Q: The target is a bacterial DUF2087 domain-containing protein, with this sequence: MDDALKPYLDAESRITRWPTRKMKQDRAPLLAYLAAKFALGTFYNEKQVNELLKQWHTFEDWALLRRELIEQGYLQRNANGQAYWRTPGEKAYQDKEF

The starting nanobody, numbered sequentially along its chain, is: QVQLQESGGGLVQAGSSLRLACAATGSLSRFGLVGWYRQAPGKQRGMVAIIASNGFAVYADSVKGRFTISRDNAKNTVYLQMNSLKPEDTATYYCHATLKGVTVPYPDEGIYWGQGTQVTVSS

In silico complex, binder last:
Amino acid sequence: MDDALKPYLDAESRITRWPTRKMKQDRAPLLAYLAAKFALGTFYNEKQVNELLKQWHTFEDWALLRRELIEQGYLQRNANGQAYWRTPGEKAYQDKEF
Amino acid sequence: QVQLQESGGGLVQAGSSLRLACAATGSLSRFGLVGWYRQAPGKQRGMVAIIASNGFAVYADSVKGRFTISRDNAKNTVYLQMNSLKPEDTATYYCHATLKGVTVPYPDEGIYWGQGTQVTVSS
């Protein structure tokens, strides 16, 4: 468990807020946590991505989280958004822990 | 233990075709997604084409219409047919496979890469 995440999690392990600009260093661990909720080896459509994100956060902004997961390289998608998948391969994230 | 072995790369002129093959030493049916990524010098590794076990495939926009991915589960092999090659296609091409159902942060398990095969397209 990444200690940076604990202030952001409720008792059901859902993310309760998006880190502010002052705390932006917490965004990468938080996105890595969300990415781990997606199974490797699986295509998701956008509705499925949104439904999974709704399960793991409480502030009803799955569009923000989905965009960040793509932009920061945790998920990939084809151009029209018909298929999303977890980015394969090792990524060197600063301060990443299991 | 699964190993992925690429073949079929080389130096060709623009407009030519190549067919890459990726042979798996284990059963290909264990993988949910298999495909090809490529990396040119100074660039990040990018998706070229990936195909799911049910045959659904996605392609990078830059190769759509020119490249075709297929998987032959009986031969444990994934193919990438590359037609109308351009100098911009020059890269190391990596076979890639992920196991079905793995949900861990950036694991060393469940993700497999080949060693890479060079494709060089001269103008």

A: All structures and outcomes here are model predictions, untested by experiment.

Q: In the first trial, what do A52D in CDR2 and T98E in CDR3 do to binding?

A: They strengthen predicted binding, giving the current lead. D52 rests against target F43, as alanine did. E98 keeps threonine's hydrogen bond to the backbone of target G41 and also reaches target L40. That added packing may offset losses elsewhere, including binder Y37's hydrogen bond to target Q76, but neither mutation can be credited alone.

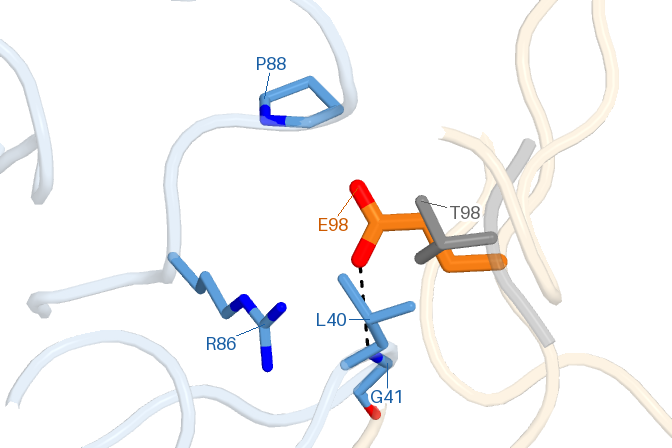
T98E near target L40, G41, R86 and P88, with the old side chain gray, the new one orange and target residues blue. In every panel, a dashed line is a polar contact in that particular model; only those that persist from model to model count as bonds in the text.

Q: Is binding lower or higher after I50V in CDR2?

A: Lower, as modelled. Isoleucine spans target F43 and W85, while the shorter valine reaches only F43. Binder L33 and Y37 gain contacts with W85, but apparently cannot compensate.

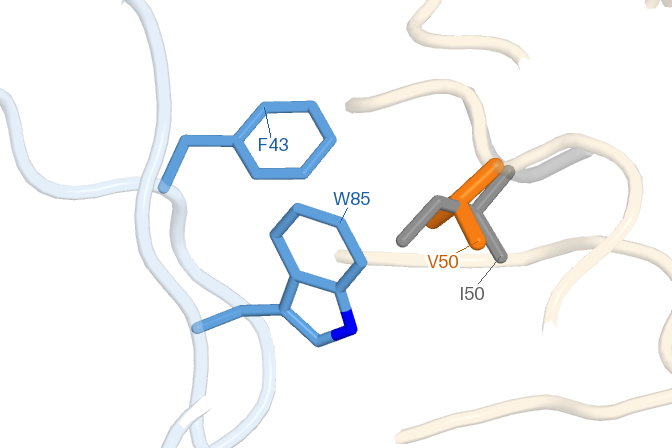
I50V beside target F43 and W85.

Q: True or false: relative to the current lead, D52W with E98F would favor binding.

A: False; predicted binding falls. W52 extends beyond target F43 to T42 and W85. F98 adds packing along target R86 to P88 but gives up the hydrogen bond to G41. The binder shifts, pulling its L33 off target T42 and F43, so the rings may be too bulky together.

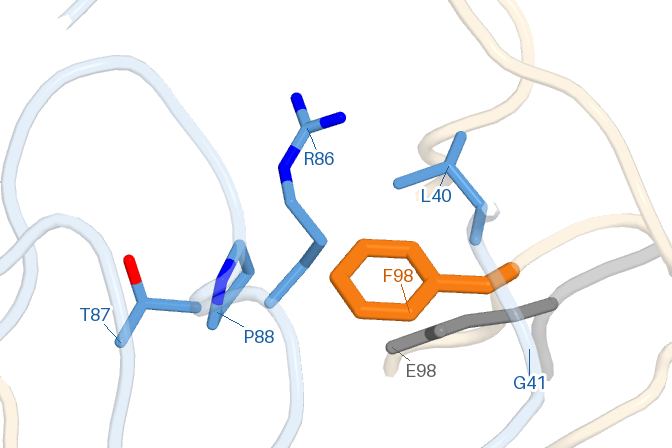
E98F among target L40, G41, R86, T87 and P88.

Q: Could L33R in CDR1 and V58S in CDR2 give a tighter hold?

A: No, a far looser one is predicted, with no reliable pose. Binder L33 lies against target G41, T42 and F43, and binder V58 against target F43, N78 and W85. Both swaps probably cost nonpolar packing around F43.

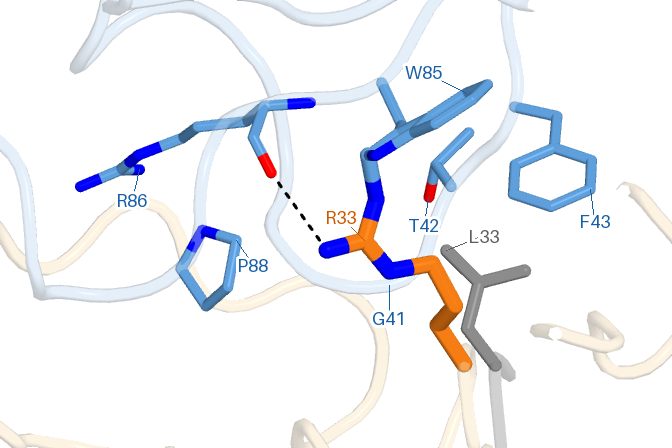
L33R near target G41, T42, F43 and W85.

Q: What do L33Y and the CDR3 mutations D108Q and I111L do?

A: They weaken computed binding. The tyrosine keeps target G41 and F43 but trades T42 for W85. Q108 loses aspartate's faint contact with target G89 and E90, while L111 covers target L40 and P88 as before. No single cause can be isolated.

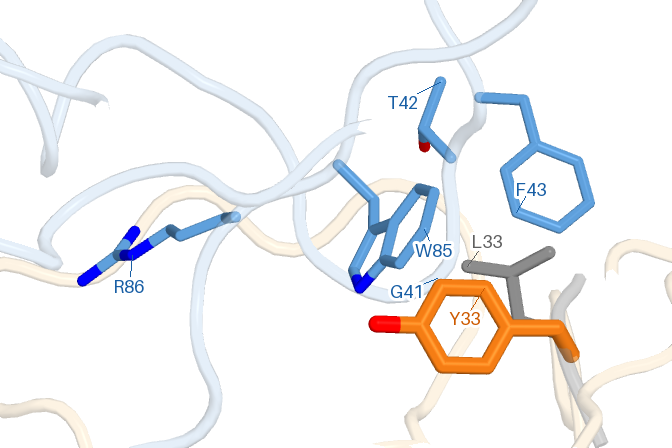
L33Y near target G41, T42, F43 and W85.

Q: Is binding lower or higher after I50R?

A: Lower, by prediction. Arginine still lies against target F43 and W85, though binder Y37 loses target P88. Taken with I50V, this suggests the aromatic pair suits a side chain both long enough and nonpolar.

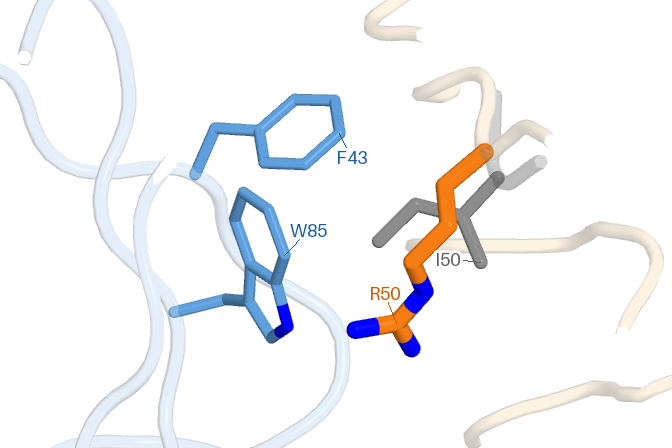
I50R beside target F43 and W85.

Q: True or false: V104P, P105G and P107S in CDR3 would favor binding.

A: True in the model, and this becomes the current lead. P104 settles against target L40 and R86, which valine only grazed. G105 hydrogen-bonds through its backbone to R86 and S107 brushes target R86 and Y93, where neither proline made lasting contact. Binder T103 and Y106 gain target K37 and A32, respectively, although binder G101 loses its backbone bond to L40. Moving the proline and adding a flexible glycine may let the loop fit better.

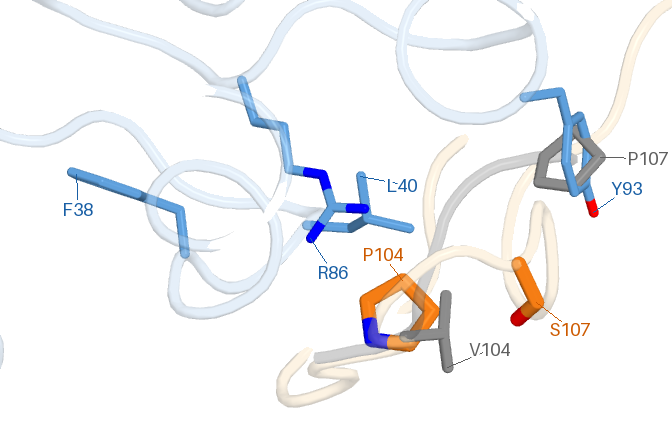
V104P and P107S near target F38, L40, R86 and Y93.

Q: Could G32Y in CDR1 tighten the hold?

A: No, the predicted hold is much looser, and no dependable pose emerges. The glycine only skims target G41. There may be no room for a ring, or CDR1 may need glycine's backbone freedom.

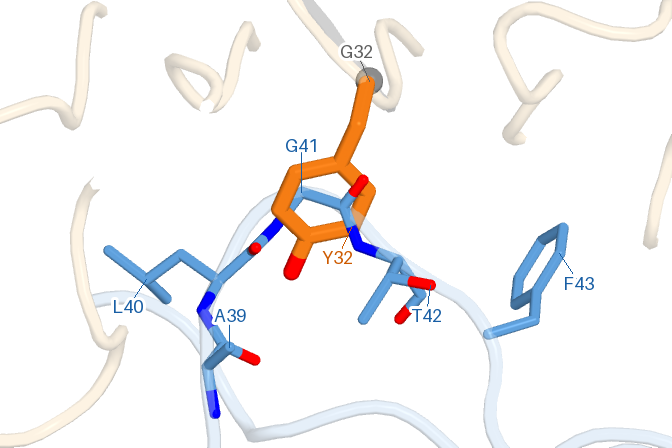
G32Y overlaid on the earlier pose, near target A39 to F43.

Q: What does L33Q do to binding?

A: It greatly weakens predicted binding, leaving the pose uncertain. Glutamine is close to leucine in size, so its polar amide is probably a poor replacement against target G41, T42 and F43.

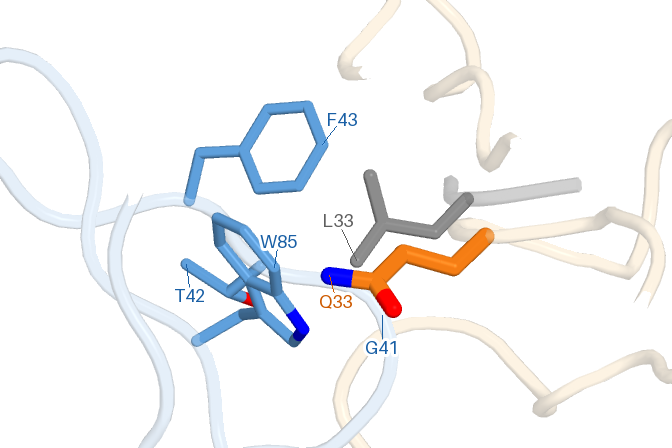
L33Q near target G41, T42, F43 and W85.

Q: Is binding lower or higher after V102R and E109R in CDR3?

A: Lower, as computed. Binder V102 forms a backbone-to-backbone hydrogen bond with target L40, whereas R102 makes no lasting contact. Position 109 grazes L40 either way. Binder V58, T103 and P104 also lose target N78, K37 and R86, respectively, suggesting a wider disturbance.

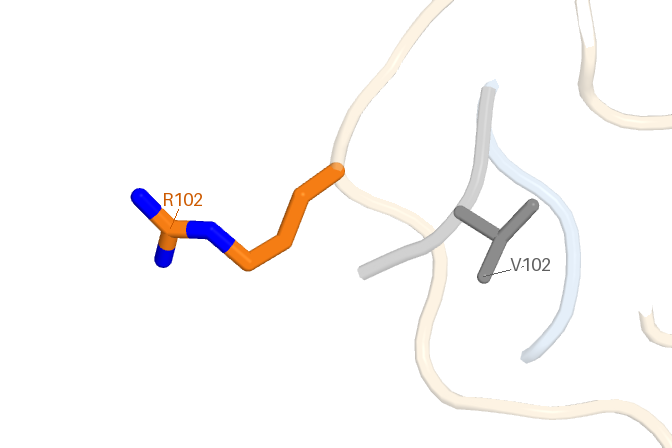
V102R, with no target residue close enough to draw.

Q: True or false: L33R, Y106W and D108V would favor binding.

A: False; they strongly disfavor it in the model, which finds no convincing pose. In the current lead, binder Y106 rests on target A32 and Y33, and binder D108 lies against target Y93 with a backbone hydrogen bond. Losing L33 could suffice, so this says little about the other two.

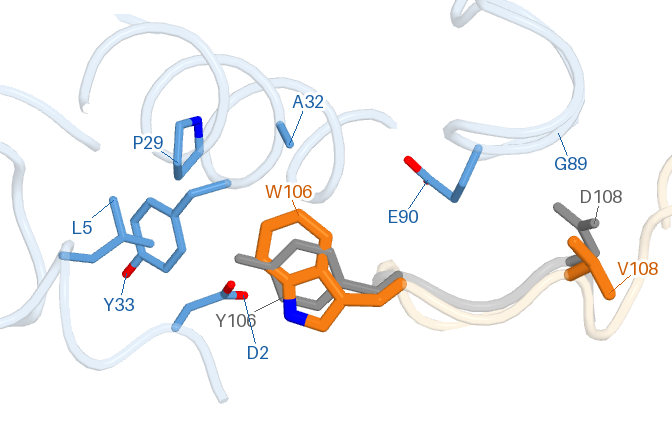
Y106W and D108V near target A32, Y33, G89 and E90.

Q: Could E109W and G110D in CDR3 give a tighter hold?

A: No, a looser one is expected. Both original residues only brush target L40. W109 lies against target L40 and R86, while D110 has no stable contact. Binder E98 loses L40 and binder P104 loses both, so the tryptophan may displace useful packing.

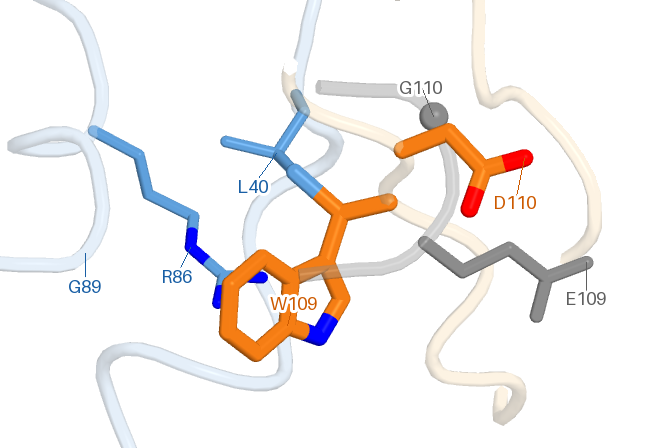
E109W and G110D near target L40, R86 and G89.

Q: What does E109N do?

A: Nothing notable; predicted binding holds steady, and the current lead stays. Both side chains only graze target L40, so the negative charge seems dispensable.

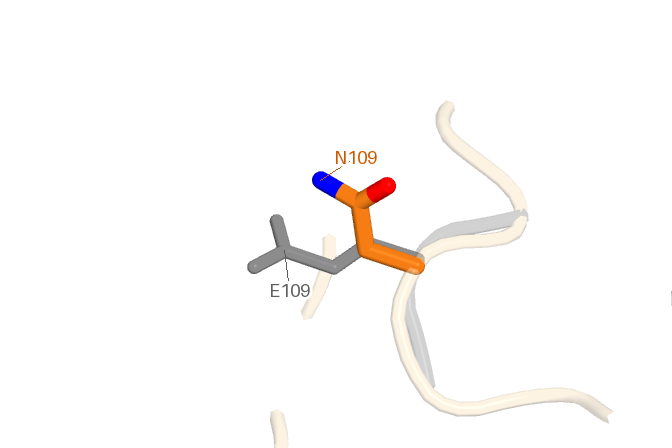
E109N, with no target residue near enough to show.

Q: Is binding lower or higher after V58F and the CDR3 mutation L99M?

A: Much lower, by prediction, without a trustworthy pose. Binder V58 sits against target F43, N78 and W85, where a ring may not fit. Binder L99 hardly meets target L40 and G41, but its mutation could also contribute.

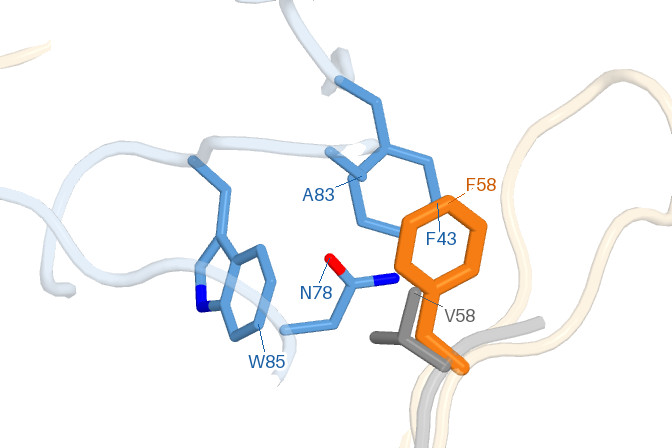
V58F overlaid on the earlier pose, near target F43, N78, A83 and W85.

Q: True or false: L33K would favor binding.

A: False; predicted binding drops sharply. The binder takes a different pose, with K33 hydrogen-bonding to target T16 and the backbone of target P7. A charged side chain seems unsuited to leucine's place against target G41 to F43.

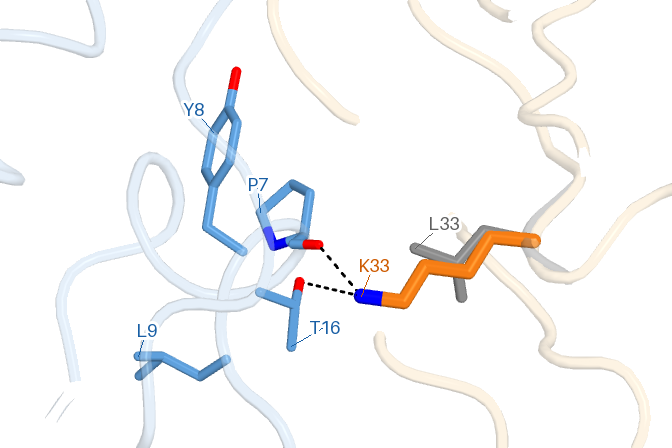
L33K near target P7, Y8, L9 and T16, with the two binders overlaid.

Q: Could D52E and V58L tighten the hold?

A: No, the modelled hold is far looser, with no credible pose. Both original residues touch target F43, and V58 also meets target N78 and W85. Each replacement keeps its chemistry but adds a carbon, suggesting limited room at one or both positions.

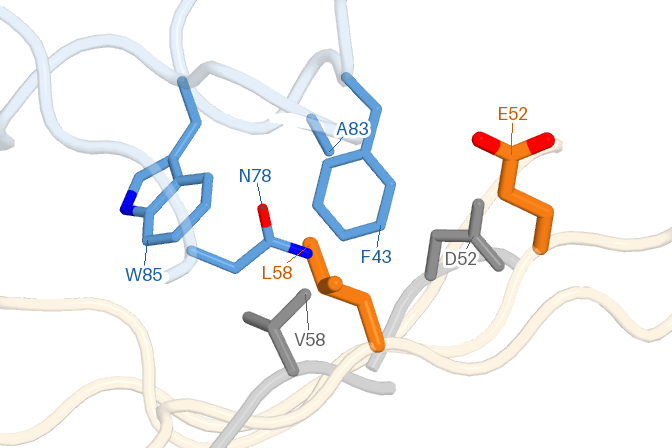
V58L and D52E near target F43, N78, A83 and W85.

Q: What do D52N and V102I do?

A: They greatly weaken computed binding, and the pose becomes unreliable. N52 removes a charge beside target F43, while I102 enlarges the residue whose backbone bonds to target L40. Those contacts do not explain so large a drop from such mild changes.

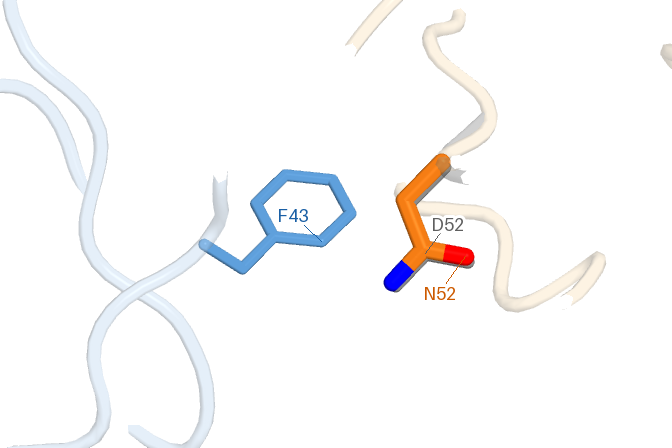
D52N overlaid on the earlier pose, beside target F43.

Q: Is binding lower or higher after I111A in CDR3?

A: Higher, as predicted, making this the current lead. Isoleucine lies against target L40 and P88, whereas alanine only brushes L40. Less bulk may help the loop settle, but the contacts alone do not account for the gain.

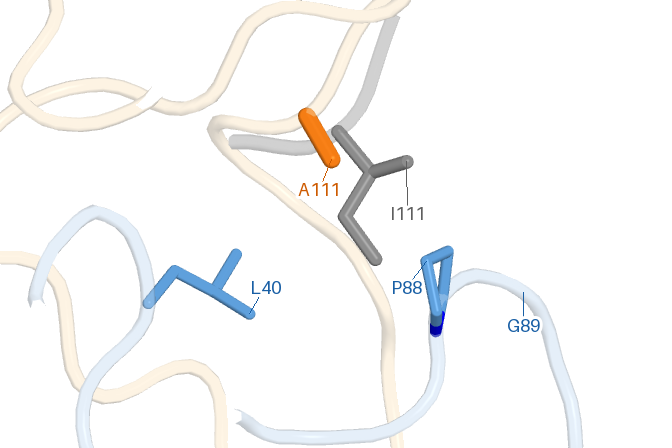
I111A near target L40, P88 and G89.

Q: Which design is best overall?

A: The one carrying A52D, T98E, V104P, P105G, P107S and I111A. Its predicted binding is far better than the starting design's, with a confidently modelled interface. Its sequence is: QVQLQESGGGLVQAGSSLRLACAATGSLSRFGLVGWYRQAPGKQRGMVAIIDSNGFAVYADSVKGRFTISRDNAKNTVYLQMNSLKPEDTATYYCHAELKGVTPGYSDEGAYWGQGTQVTVSS

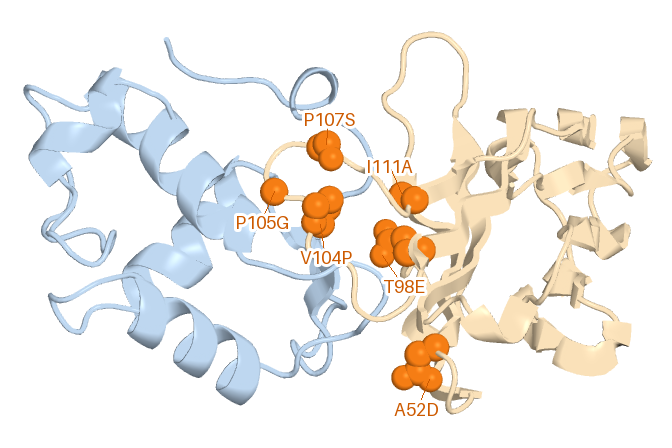
The final complex, with the target pale blue, the binder pale orange and changed side chains as orange spheres.

Q: What does this target want from a binder?

A: The predictions favor closely fitted nonpolar side chains around target F43 and W85: binder L33, I50 and V58, supported by M47 and F56. Nearby they favor glycine at binder position 32 and aspartate at 52, though the latter is never changed alone.

In CDR3, they favor hydrogen bonds from binder E98, V102 and G105 to target G41, L40 and R86, respectively, each involving backbone atoms. Binder P104 adds packing on target L40 and R86, and binder Y106 covers the target helix at A32, Y33 and A36. Alanine is preferred to isoleucine at binder position 111, while 109 tolerates asparagine.

They argue against polar or charged residues at binder position 33, a shorter or charged one at 50, and a ring at 32. Resizing 58 or adding bulk at 52, 98, 102 or 109 also looks risky, though that evidence comes from combined mutations.